Biochemist: A tryptophan near the C-terminus stands out at this site on our target, a bacterial winged helix-turn-helix transcriptional regulator.

The target sequence is: MTPDAFVAIADPHRRYLLEELRRGPKTVGELASGLPVSRPAVSQHLKVLLDAGLVSAESQGTRRLYAVSGPGFLKLNIWLDQFWEG

The starting 93-residue minibinder is: SVDLADFSISAHIGVFEFNFLISRSLQREQAGLTGPAAKAAAAEESRNLAAFIALLKSGKATDEEIEAAIAKMPEEVREKLRRFVRFLERKAQ

The two are predicted to dock like this:
Amino acid sequence: MTPDAFVAIADPHRRYLLEELRRGPKTVGELASGLPVSRPAVSQHLKVLLDAGLVSAESQGTRRLYAVSGPGFLKLNIWLDQFWEG
Amino acid sequence: SVDLADFSISAHIGVFEFNFLISRSLQREQAGLTGPAAKAAAAEESRNLAAFIALLKSGKATDEEIEAAIAKMPEEVREKLRRFVRFLERKAQ
Repeated sequence: MTPDAFVAIADPHRRYLLEELRRGPKTVGELASGLPVSRPAVSQHLKVLLDAGLVSAESQGTRRLYAVSGPGFLKLNIWLDQFWEG
Repeated sequence: SVDLADFSISAHIGVFEFNFLISRSLQREQAGLTGPAAKAAAAEESRNLAAFIALLKSGKATDEEIEAAIAKMPEEVREKLRRFVRFLERKAQ
């Protein structure tokens, strides 16, 4: 996991999106309904998370579903625990 | 890129809670802990974590209150919680 993953989770909106996706795969529309930001803004947040390796996207019919990337989170978890342990 | 050391206290607390929950969920999954008893234990742990986090966010919790909240968590995670408290103390100086 790269330093960019740490930047990706610094934003409270992106942490919210990851918490929602931890509960199951969701579309942009489903995720946007829970945030006071536009759907394009949610899409941009998801692109940041995807580029950081923290989420994946799959097509389901005409809809794109986002989900948490387990391997991406494992590496990030190890790095954060070590950082705080100092 | 942004240095993690520059995150605010509030940001670190949010990231810590998030990271803790995901880590524990992955550990339970890898250990095959998926039954009703395991789910109940996970829910209790999550509630106790939320209480610990609320104390940290208050900015007014005593050392005694913090230790009491840590004592409600499983033994295997208590040192991780104490290390995070020490981290926040260093950052606040």

Structural biologist: That is target W84, which meets binder helices 1 and 4. All structures and outcomes here are computed, not measured, and real binding may differ.

Biochemist: The first trial is F16Q/I22Q. On helix 1, F16 touches target W84, and I22 touches target R22 and F73. Would binding be better or worse?

Structural biologist: Worse, by prediction, with no reliable pose. Glutamines probably cover these surfaces less well than nonpolar side chains.

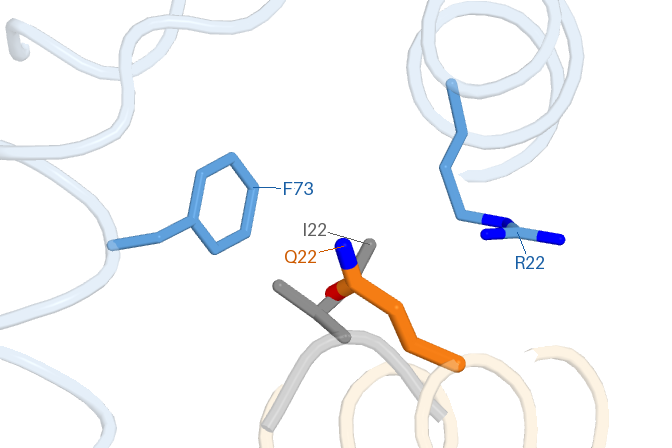
I22Q beside target R22 and F73, with the old side chain gray, the new one orange and target residues blue. These views use one predicted model apiece and draw its polar contacts as dashes; the text goes by what most predictions agree on, which may be fewer bonds.

Biochemist: F16W/R83L enlarges that neighbour of target W84 and removes a helix 4 salt bridge to target E85. Does affinity beat the start?

Structural biologist: No, predicted affinity is poorer, and the placement is uncertain. Added bulk or lost charge could be responsible.

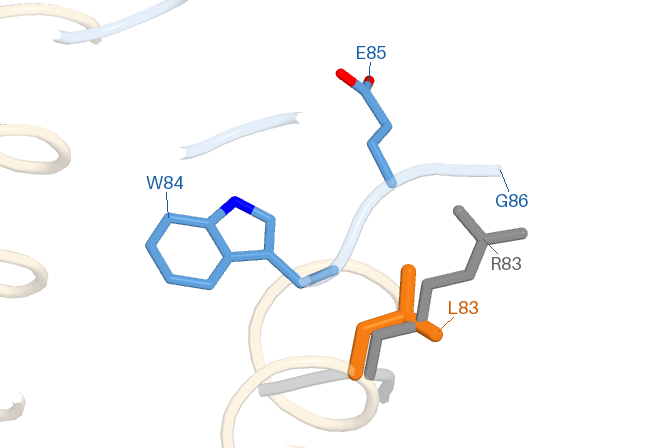
R83L with target W84, E85 and G86.

Biochemist: On helix 4, F84 rests on target W84, and F87 on target F83 and W84. How does F84L/F87Q affect the bound state?

Structural biologist: It is predicted to be destabilised. The new contacts are unclear, but removing both rings plausibly disrupts an aromatic cluster.

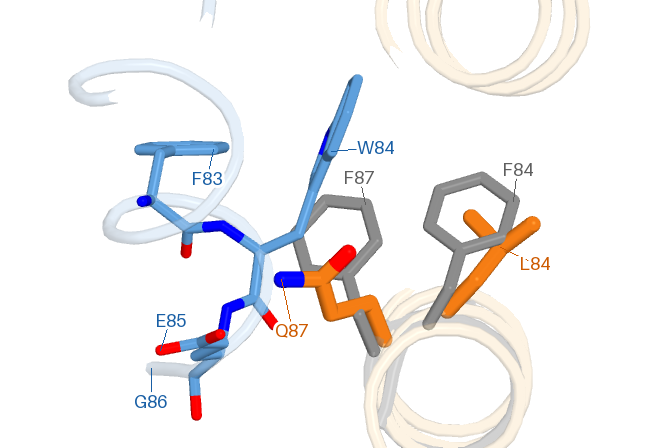
F84L/F87Q laid onto the earlier pose, with target F83, W84, E85 and G86.

Biochemist: V2W/F84V alters a loop contact with target V7 and that same ring against target W84. Positive, negative or null?

Structural biologist: Negative for predicted affinity. No dependable pose emerges, and neither change can be singled out.

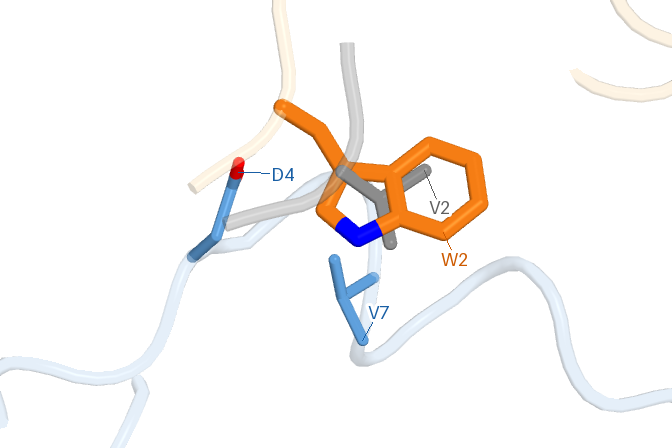
V2W near target D4 and V7.

Biochemist: V2W/F87V instead pairs the loop change with trimming the ring against target F83 and W84. Gain, loss or wash?

Structural biologist: A predicted loss, again with uncertain geometry. Valine may be too short, though V2W could also contribute.

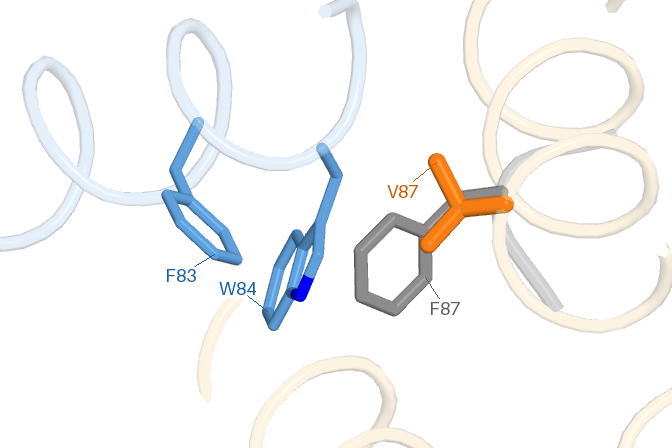
F87V laid onto the earlier pose, with target F83 and W84.

Biochemist: Loop residue L4 touches target F83, while S25 on helix 1 has no steady partner. Would L4P/S25D bind worse or better?

Structural biologist: Far better in the prediction, making this the best design so far. P4 nestles among target P3, F6, W79 and F83, and D25 forms a salt bridge with target R22. Proline may stiffen the loop against those rings, but either change could drive the gain.

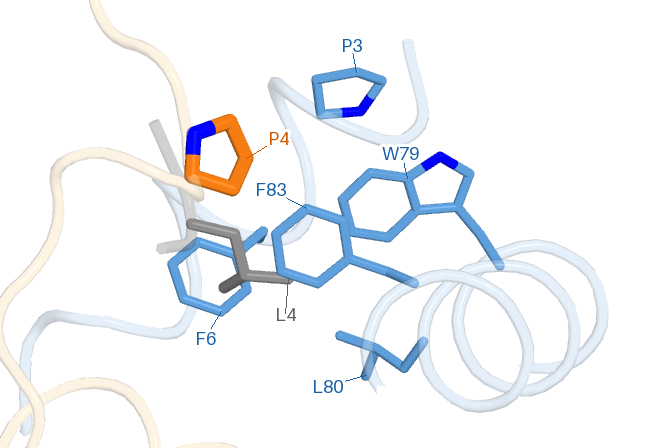
L4P among target P3, F6, W79, L80 and F83.

Biochemist: Building on that, does L26V improve affinity? The helix 1 leucine only grazes target R22.

Structural biologist: No, expected affinity is poorer. V26 contacts target G70 and L74, which doesn't explain the decline; valine's lower helix propensity might.

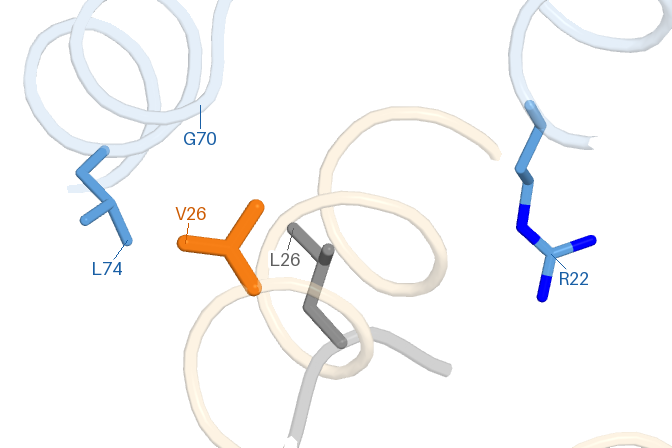
L26V with target R22, G70 and L74.

Biochemist: What does F87I alone do to the bound state, replacing the ring against target F83 and W84?

Structural biologist: The modelled complex is strongly destabilised, with no trustworthy pose. Consistent with the glutamine and valine variants, this position seems to need a broad aromatic face.

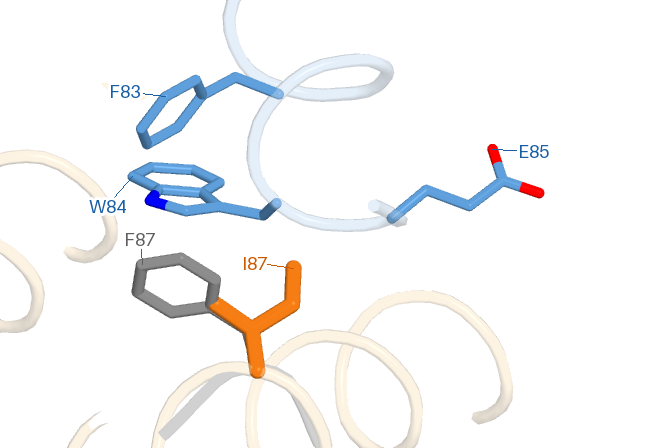
F87I laid onto the earlier pose, with target F83, W84 and E85.

Biochemist: P4W replaces the proline amid target P3, F6, W79 and F83. Is the effect positive, negative or null?

Structural biologist: Strongly negative for computed affinity. The contacts are unresolved, but tryptophan may overfill the space or loosen the loop.

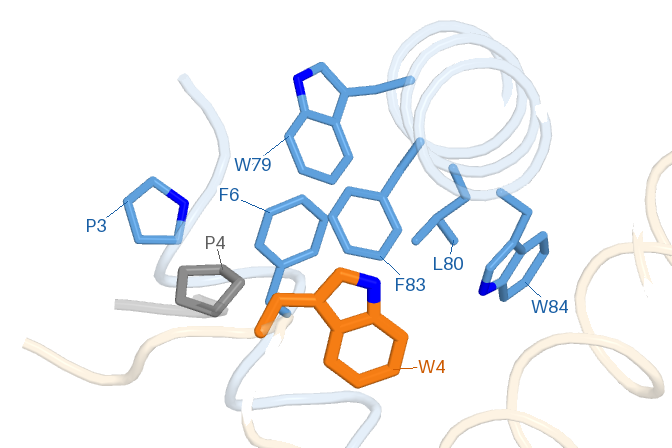
P4W with target P3, F6, W79 and F83.

Biochemist: F18 on helix 1 lies against target I9, R15, L18, E19 and F73. Is F18T a gain, loss or wash?

Structural biologist: A large predicted gain, carried forward. T18 touches target I9 and R15 and hydrogen-bonds to target E19. Binder L21 now reaches target R22, and binder I22 reaches target L18, although binder R24 nears the like-charged target R22. A small hydroxyl side chain probably suits this partly charged patch and lets the helix settle.

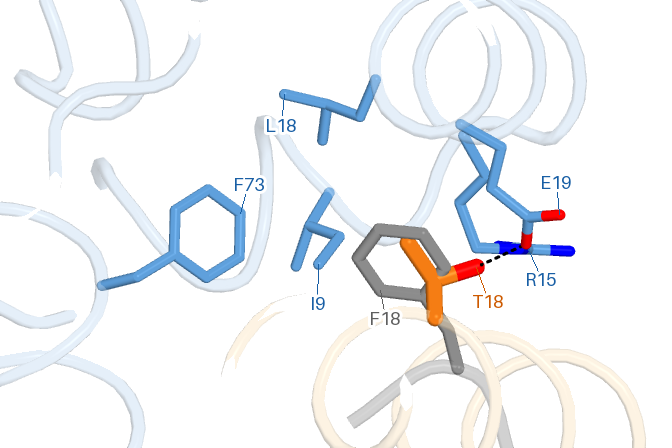
F18T with target I9, R15, L18, E19 and F73.

Biochemist: Loop residue F7 covers target F6, V7 and A10, while A11 on helix 1 brushes target R15. Would F7Y/A11D help or hurt binding?

Structural biologist: Neither, by prediction, so they aren't kept. Y7 retains target F6 and A10, and D11 only skims target A10 and R15. The ring's main job appears preserved.

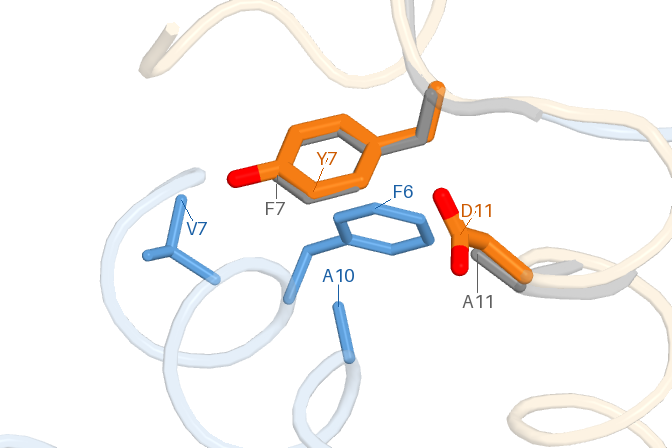
F7Y/A11D with target F6, V7 and A10.

Biochemist: A5D/F7M replaces that ring and a loop alanine that grazes target F83. Does affinity exceed that of the best design so far?

Structural biologist: No, it is computed to be poorer. D5 stays peripheral, M7 touches only target F6, and binder H12 and V15 lose some packing. The ring may help organise its neighbours.

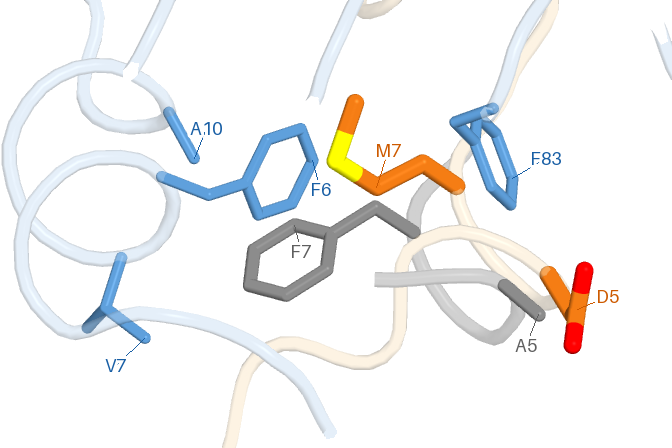
A5D/F7M with target F6, V7, A10 and F83.

Biochemist: On helix 1, L21 touches target R22, and I22 touches target L18, R22 and F73. How does the bound state respond to L21R/I22K?

Structural biologist: It is predicted to be greatly destabilised, and the binder cannot be placed reliably. Positive charges likely repel target R22 while sacrificing nonpolar packing.

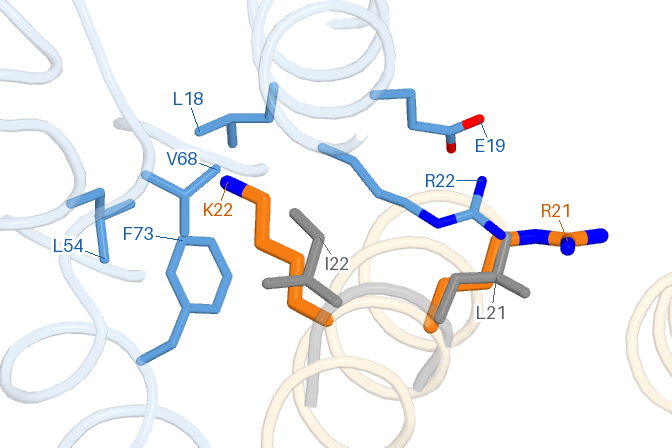
L21R/I22K laid onto the earlier pose, with target L18, E19, R22 and F73.

Biochemist: On helix 2, S46 scarcely reaches target R22, and A50 has no consistent contact. Which way, if any, does S46E/A50R move affinity?

Structural biologist: The predicted effect is positive, and both are kept. E46 forms a salt bridge with target R22, and R50 with target E19. These pairings apparently outweigh R50's closeness to target R22 and binder E17's to target E19.

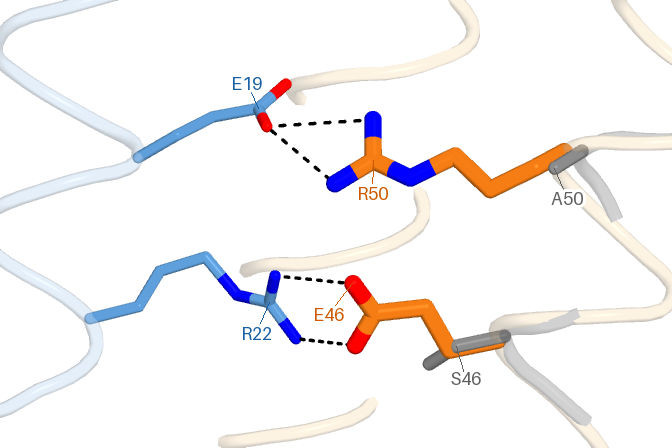
S46E/A50R with target E19 and R22.

Biochemist: F7M/D25E swaps the ring over target F6, V7 and A10 and lengthens the acid paired with target R22. Gain, loss or wash?

Structural biologist: A modelled loss. M7 keeps target F6 and A10, but E25 loses the salt bridge. Glutamate may fit poorly there, though the missing ring could matter too.

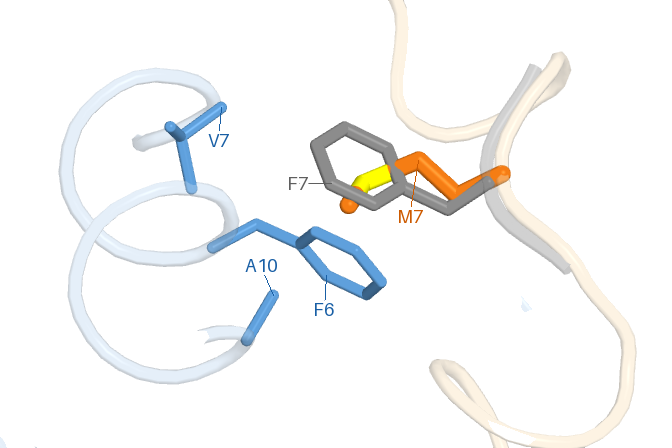
F7M with target F6, V7 and A10.

Biochemist: On helix 4, K80 pairs with target D81, and F84 meets target W84. Would K80R/F84Q bind better or worse?

Structural biologist: About the same in the prediction, so neither is kept. R80 preserves the salt bridge and Q84 still lies against target W84, suggesting this binder ring is dispensable, at least alongside R80.

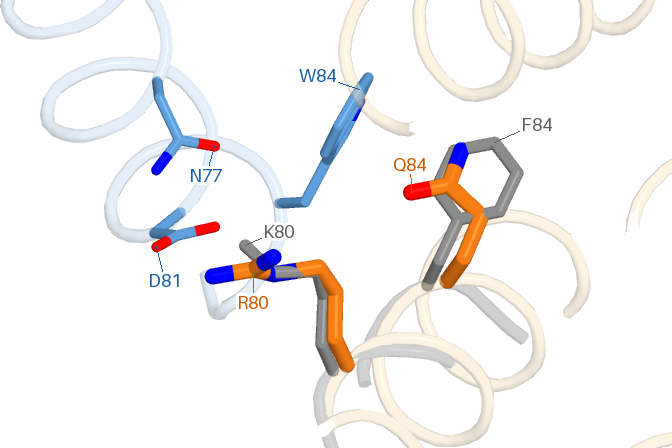
K80R/F84Q with target N77, D81 and W84.

Biochemist: Does P4F improve affinity where proline meets target P3, F6, W79 and F83?

Structural biologist: No, predicted affinity is poorer. F4 touches the same residues, while binder F7 slips off target V7. Considering leucine and tryptophan too, proline's compactness or rigidity seems to matter more than hydrophobic area.

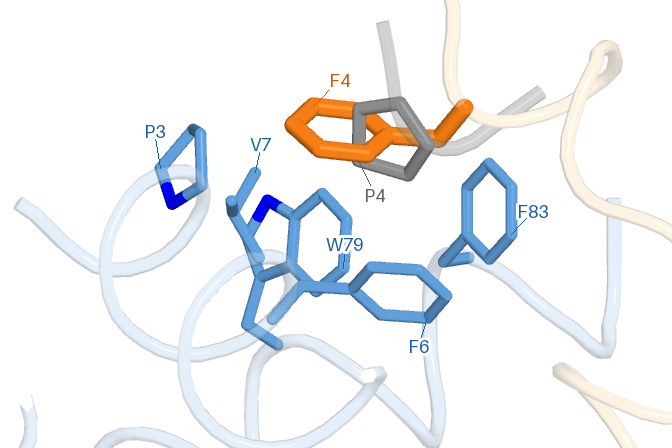
P4F with target P3, F6, V7, W79 and F83.

Biochemist: Binder F16 and F84 both contact target W84. What is the impact of F16W/F84Y on the bound state?

Structural biologist: It is strongly destabilised in the model. Both new rings still touch target W84, but binder H12 loses its hydrogen bond there, and binder I22 leaves target L18 and V68. The extra bulk may displace helix 1.

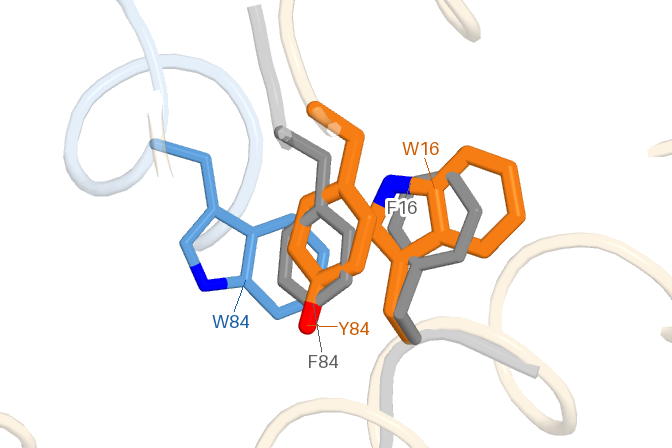
F16W/F84Y with target W84.

Biochemist: Which design ranks highest overall?

Structural biologist: The one carrying L4P/F18T/S25D/S46E/A50R, predicted to bind far better than the start, with a confidently modelled interface.

Its sequence is: SVDPADFSISAHIGVFETNFLISRDLQREQAGLTGPAAKAAAAEEERNLRAFIALLKSGKATDEEIEAAIAKMPEEVREKLRRFVRFLERKAQ

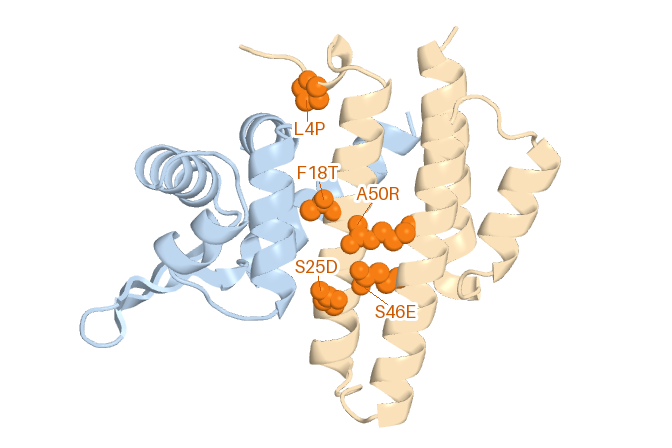
The whole final complex, with the target pale blue, the binder pale orange and side chains differing from the start as orange spheres.

Biochemist: So what does this target want from a binder?

Structural biologist: The predictions favor a close-fitting nonpolar core. In the binder's loop, that means proline at 4 and an aromatic ring at 7. Around target F83 and W84, it means binder V15, F16 and F87, with a hydrogen bond from H12; binder position 84 appears less dependent on a ring. Binder I22 supplies nonpolar packing against target L18, V68 and F73.

Beside that core, they favor matched polar partners: a small threonine at 18 and R50 for target E19, D25 and E46 for target R22, N19 for target N77, and a basic residue at 80 for target D81.

They disfavor large rings at binder positions 4 and 18, valine at 26, and losing the ring at 87. From paired changes only, they also argue against methionine at 7, positive charges at 21 and 22, and enlarging both rings at 16 and 84.